Engineer: The target is a UspA domain-containing protein from candidate division MSBL1.

Target sequence: MSEKILVAVDGSKYSKKAFEYSLNEAKQLNKSITILKVVPTLGYPENLFDESIKSKVEEAENLTQKWKNEAKNENVEANAEVMIEEDAATGIAKYADKENFDLIILGSRGKTDLETVHLGSVSEGVVKRARCPVLVIR

Starting minibinder: MDEELEEKVLKAAEEIAKKIDSERLAKYFKSAVKGAFRQGKNGEYSYALYFNTNDKRYTVEIDEDGEISLEEEEL

This is the structural model for those sequences.
């Protein structure tokens, strides 16, 4: 009731660190977390759209469910959520606002970001768009 | 030394929270800073906390050594 925590993930080691931070915080505060994976749609032709997106959604469901189970093993209640949106940063910020989250937790980079960047494109996009505090774990 | 750094972090959080119009979001911003300091205290994490108002972005960064930086930028 007090604090709603959203952790956005893509399966990378960076999002794993953010997830682990979120678990520790949830345990300390006796709160639940929501694990969100956004499946982006930008650039898909209509005739390939359904099959490509369906496969990515299944992958996202497997990921979020796996980490929800890890949370359960740590006695942290978690919700697993998958969202389809044009791009990931937009999806994360919109979901957090629509569902009234109080804090977004992210890793500093995603799967495709170069090791040399300080802040990945998704994380930077969320920071620019979010209406609540955004915590980036490095 | 660690108490001095904790006091500095919490003071920064209070100063930024005063600029947040929503009492609810100000509370959660301060809670997030406290949590980040608590978990970073043992050197396990470095992090940055961001919050936007209508015209500014506030950033609180804490590195692995506990060094703090505070930034304001116009949007």
């Amino acid at each position: 009731m007090s604090e709603k925590i959203l952790v956005a993930v893509d399966g990378s080691k960076y999002s794993k660190k953010a997830f682990e931070y979120s678990l520790n915080e949830a345990k300390q505060l006796n709160k639940s977390i929501t694990i969100l994976k956004v499946v982006p749609t930008l650039g898909y032709p209509e005739n390939l759209f359904d099959e490509s997106i369906k496969s990515k959604v299944e992958e996202a469901e497997n990921l979020t469910q796996k980490w929800k189970n890890e949370a359960k093993n740590e006695n942290v209640e978690a919700n697993a959520e998958v969202m389809i949106e044009e791009d990931a940063a937009t999806g994360i910020a919109k979901y957090a606002d629509k569902e009234n989250f109080d804090l977004i937790i992210l890793g500093s980079r995603g799967k495709t970001d170069l090791e040399t960047v300080h802040l990945g494109s998704v994380s930077e996009g969320v920071v620019k768009r979010a209406r609540c505090p955004v915590l980036v774990i490095r | 030394m660690d108490e001095e750094l904790e006091e500095k972090v919490l003071k920064a959080a209070e100063e930024i929270a005063k600029k947040i119009d929503s009492e609810r979001l100000a509370k959660y911003f301060k809670s997030a800073v406290k949590g980040a300091f608590r978990q970073g205290k043992n050197g396990e994490y470095s992090y940055a906390l961001y919050f936007n108002t209508n015209d500014k972005r506030y950033t609180v960064e804490i590195d692995e050594d506990g060094e703090i930086s505070l930034e304001e930028e116009e949007l």

Analyst: Every structure and effect on binding here comes from computation rather than experiment.

Engineer: Do S22D and Y28G together reduce the binder's predicted affinity?

Analyst: No, predicted affinity increases, and this mutant becomes the parent sequence. Y28, on the binder's second helix, lies against target S2, E3 and D102 and hydrogen-bonds to the S2 backbone, whereas glycine only grazes E3. Binder R24 gains contact with target N100. Loop position 22 makes no steady contact either way. The ring may crowd this spot, though neither mutation is isolated.

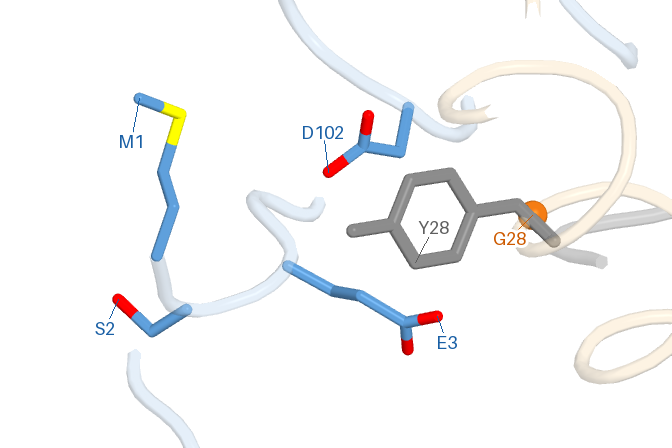
Y28G near target S2, E3 and D102, with the old side chain gray, the new orange and target residues blue. Each close-up shows one of several predicted models, with close polar atoms joined by dashes; the text follows the consensus of the predictions, so the two can differ.

Engineer: Could L49F with E61Q cost the binder some of its modelled grip?

Analyst: Yes, the modelled grip loosens. On the binder's first strand, F49 meets target L135 as leucine does. On the second, Q61 trades a salt bridge with target R138 for a hydrogen bond. Binder G35 also loses its backbone hydrogen bond to target Y21. Added bulk or lost charge could be responsible.

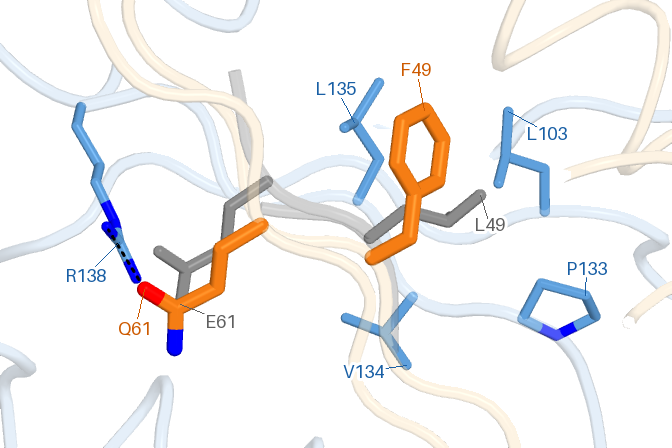
L49F and E61Q with target L103, L135 and R138.

Engineer: What is your best estimate for F29M, R38F and A48Q: stronger, weaker or unchanged binding?

Analyst: Much weaker, by this estimate. In the binder's helix, M29 largely gives up phenylalanine's contact with target P133, and F38 cannot keep arginine's salt bridge to target E25. Binder Q39 loses its hydrogen bond to E25 too. Q48 retains the backbone pairing with target V136 and reaches R138, apparently too little compensation.

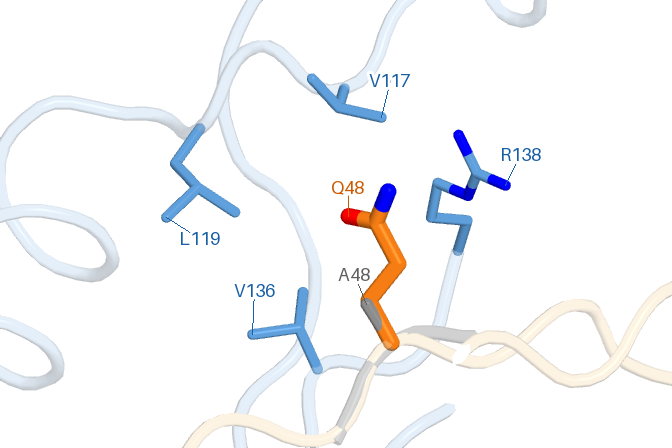
A48Q with target V117, L119, V136 and R138.

Engineer: Do L25D and A48T lower the predicted affinity?

Analyst: Yes, predicted affinity falls. The binder's helical L25 rests on target C132, while aspartate only skims R131, C132 and P133. T48 keeps the backbone bond to target V136. A charge beside a largely nonpolar patch may be costly, but threonine could contribute too.

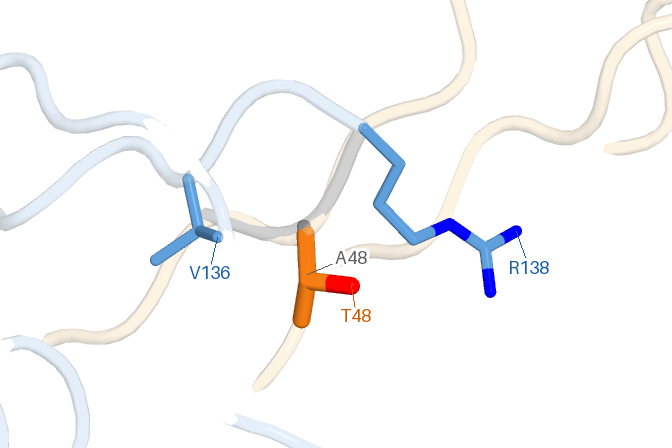
A48T with target V136 and R138.

Engineer: Could K27R, G28W and Q39T, all in the binder's helix, loosen its modelled hold?

Analyst: Yes, the modelled hold loosens greatly. Q39 hydrogen-bonds to the target's Y21 backbone and E25; the shorter threonine loses both and touches target N24 instead. W28 reaches target L103, but binder R24 loses contacts with N100 and D102, suggesting crowding. R27 drops lysine's faint contact with target E3.

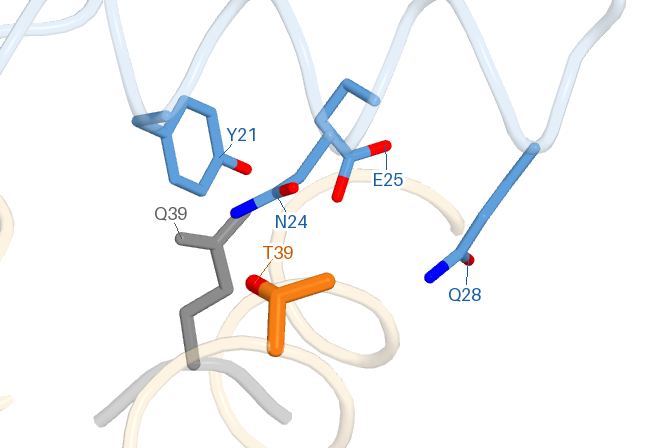
Q39T with target Y21, N24, E25 and Q28, the old binder laid onto the new pose.

Engineer: Would you estimate that L49K with F51Y strengthens, weakens or preserves binding?

Analyst: Weakens it sharply, by this estimate, and the mutant cannot be placed reliably on the target. In the parent sequence, these strand residues cover target L135, C132 and P133. Adding a charge and a hydroxyl plausibly spoils that nonpolar surface, but there are no dependable new contacts to check.

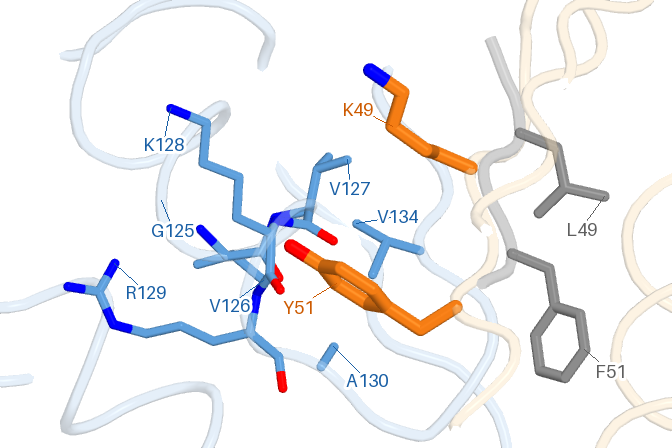
F51Y and L49K with target V127, K128 and V134, the mutant laid onto the earlier pose.

Engineer: Does G28A reduce the computed affinity?

Analyst: No, computed affinity rises, making this the parent sequence. Where glycine only brushes target E3, alanine sits against D102, although binder R24 loses contact with target N100. A methyl group probably fills the space without crowding, and alanine generally favors a helix more than glycine does.

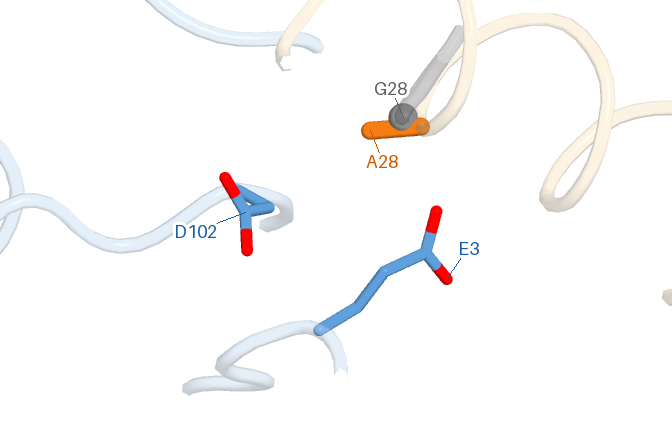
G28A with target E3 and D102.

Engineer: Could L25P, R38V and N52A cost some predicted grip?

Analyst: Yes, the predicted grip slackens. P25 leaves target C132 and may distort the binder's helix. V38 forfeits the salt bridge to target E25, and A52, on the first strand, loses asparagine's hydrogen bond to the target's V127 backbone. Any of these could matter.

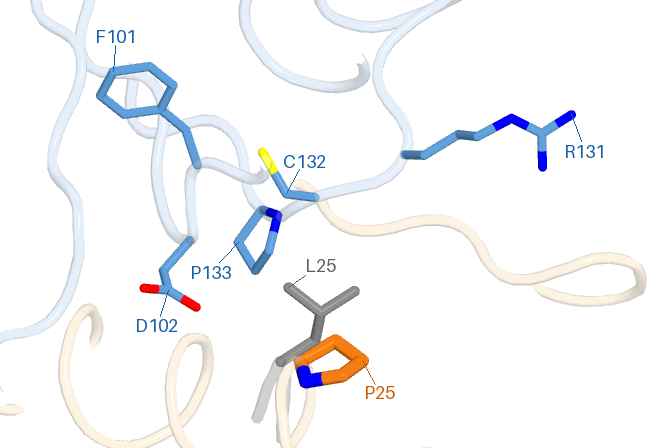
L25P with target R131, C132 and P133.

Engineer: How do you estimate S46D with Y47A affects binding?

Analyst: It strengthens it, by this estimate, and both mutations enter the parent sequence. On the binder's first strand, D46 keeps serine's backbone pairing with target R138 and adds a salt bridge to it. A47 gives up tyrosine's packing against target L135, only grazing that strand. The charge pair is a plausible cause, though removing the ring may also help.

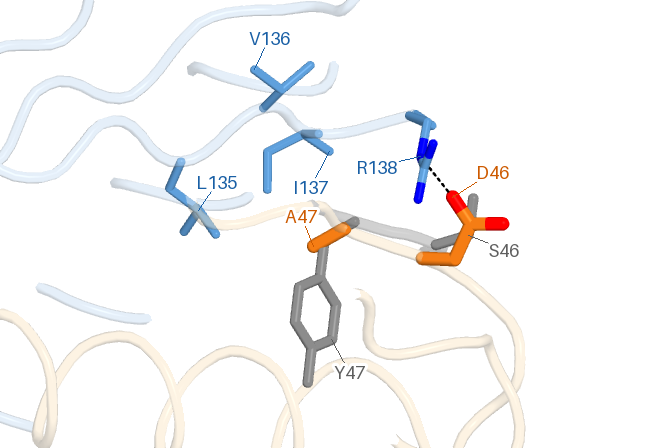
S46D and Y47A with target L135, V136, I137 and R138.

Engineer: Do R24E and R38K reduce the predicted affinity?

Analyst: Yes, predicted affinity decreases. Both helical arginines lose their salt bridges, R24 to target D102 and R38 to target E25. Glutamate at 24 puts like charges near each other. Lysine at 38 stays positive but only brushes target Q28, so arginine's reach may matter.

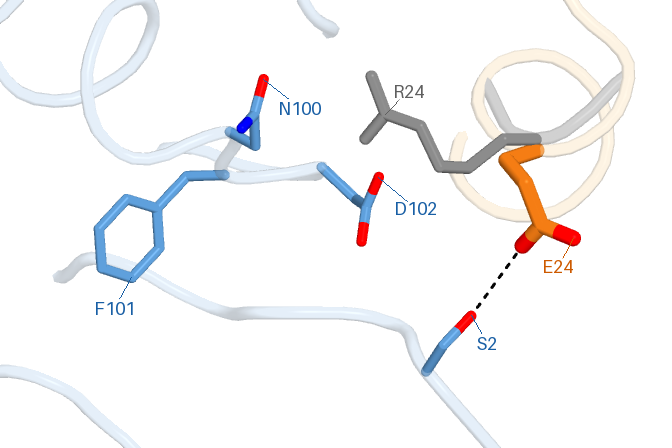
R24E with target S2, N100, F101 and D102.

Engineer: Could A28F with Y50F loosen the modelled grip?

Analyst: Yes, the modelled grip is far looser. F28 adds target E3 to alanine's contact with D102, but binder R24 and L25 lose packing against target D102, C132 and P133. Strand residue F50 keeps tyrosine's contacts with target V127, V134 and V136 and adds L119. Crowding at 28 seems likelier than the missing hydroxyl, though neither is isolated.

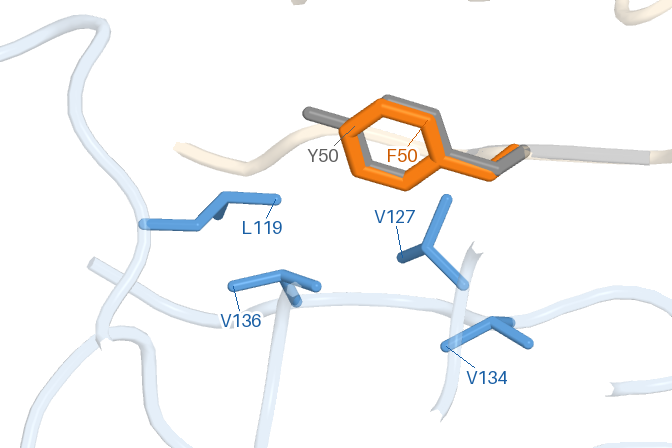
Y50F with target L119, V127, V134 and V136.

Engineer: By your estimate, does E61Y strengthen, weaken or preserve binding?

Analyst: Roughly preserves it, by this estimate, and the parent sequence stays. The salt bridge to target R138 disappears, and tyrosine finds no steady partner. That bridge looks dispensable here, perhaps because binder D46 also engages R138.

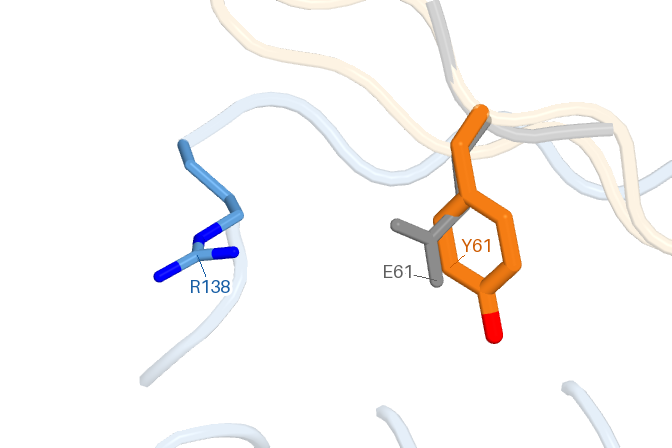
E61Y with target R138.

Engineer: Does L25N combined with E61Y lower the computed affinity?

Analyst: No, computed affinity is about steady, and neither mutation is kept. Y61 again lacks a partner. N25 exchanges leucine's contacts with target C132 and P133 for a hydrogen bond to the R131 backbone, while binder A28 reaches P133. Position 25 apparently accepts a polar residue that finds a partner.

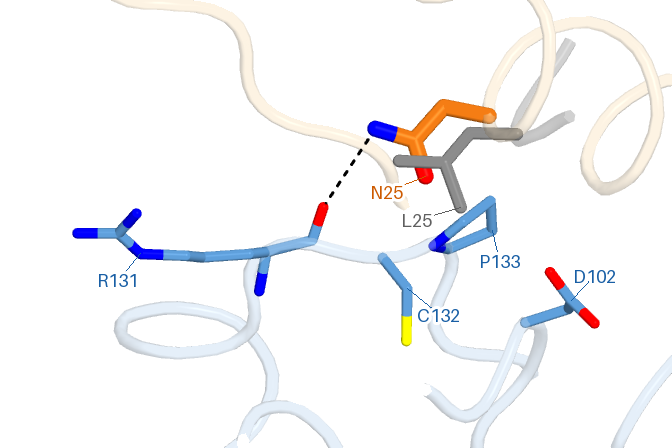
L25N with target D102, R131, C132 and P133.

Engineer: Could E61D cost any predicted grip?

Analyst: No, the predicted grip stays much as before, and so does the parent sequence. The shorter acid still forms a salt bridge with target R138.

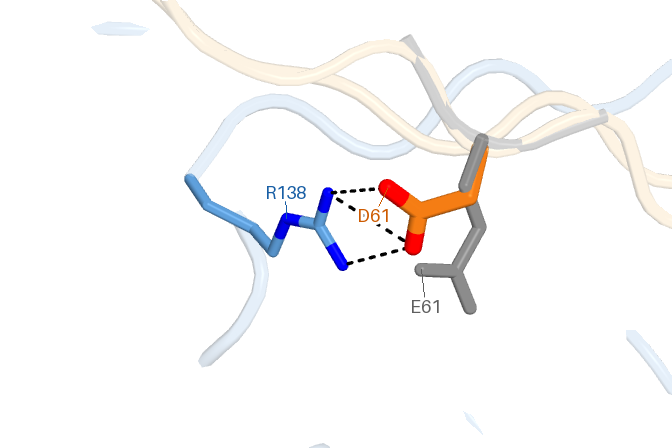
E61D with target R138.

Engineer: What is your estimate of binding with L49H?

Analyst: Far weaker, by this estimate. Histidine still meets target L135 and adds L103, but binder R24 and A28 lose packing against target D102, and binder L25 leaves C132. A polar ring probably suits this hydrophobic patch poorly and unsettles the neighboring helix. Phenylalanine and lysine here also appear in mutants predicted to bind less well.

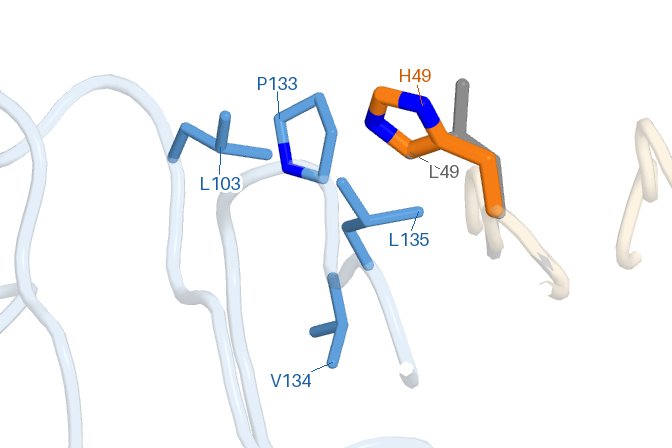
L49H with target L103, P133, V134 and L135.

Engineer: Do A36M, R57Y and E61D reduce the predicted affinity?

Analyst: Yes, predicted affinity drops. Helical M36 keeps the backbone bond to target Y21 and adds contact with L135. Y57, on the second strand, meets target V127 as arginine does, but binder N52 loses its hydrogen bond there. D61 keeps its salt bridge and is neutral alone, which points toward the other mutations; the contacts don't settle which.

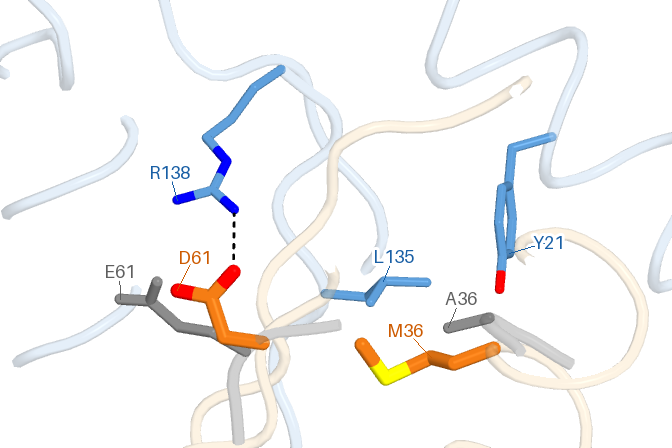
A36M and E61D with target Y21, L135 and R138.

Engineer: Could E44F, Y45R and E61D loosen the modelled grip?

Analyst: No, the modelled grip tightens, and this mutant becomes the parent sequence. In the binder's loop, Y45 lies against target K17, Y21 and I137, while E44 only grazes K17. After the change, F44 covers Y21 and I137, and R45 merely brushes K17. D61 still pairs with target R138. Phenylalanine may fit this hydrophobic patch better from position 44, though the loop mutations are not separated.

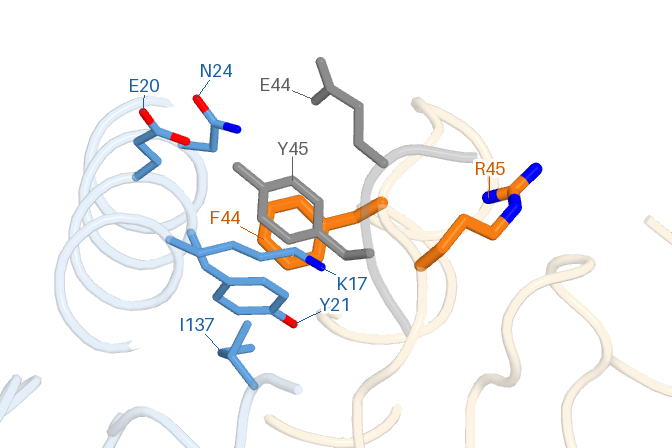
Y45R and E44F with target K17, Y21 and I137.

Engineer: Which design is best overall?

Analyst: That last mutant, with a confidently modelled interface and far stronger predicted binding than the start. It carries S22D, Y28A, E44F, Y45R, S46D, Y47A and E61D.

Final sequence: MDEELEEKVLKAAEEIAKKIDDERLAKAFKSAVKGAFRQGKNGFRDAALYFNTNDKRYTVDIDEDGEISLEEEEL

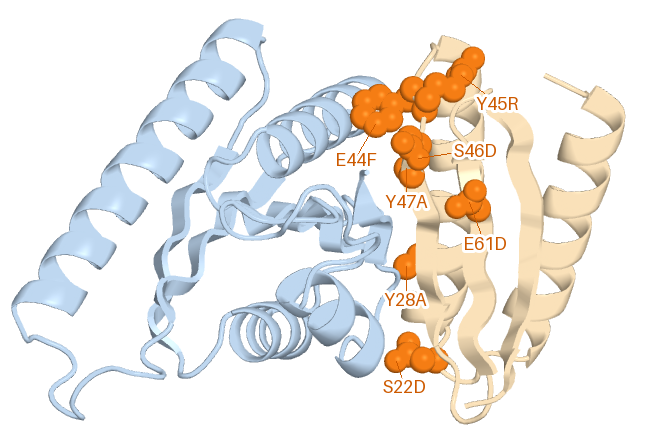
The final complex, target pale blue and binder pale orange, with side chains that differ from the start as orange spheres.

Engineer: What does this target want from a binder?

Analyst: The predictions favor a strand whose positions 46, 48 and 50 pair backbone to backbone with target R138, V136 and V134. They favor leucine at 49 against target L135, phenylalanine at 51 on C132 and P133, and an aromatic loop residue over Y21 and I137. An acid at 46 complements target R138, while 61 is forgiving.

Along the binder's helix, they favor alanine at 28, arginines at 24 and 38 for target D102 and E25, and glutamine at 39 for target Y21 and E25. Position 25 takes leucine or asparagine.

The clearest thing to avoid is histidine at 49. Lysine there, large rings at 28 and losing either helical salt bridge also look unfavorable, though that evidence comes from combined mutations.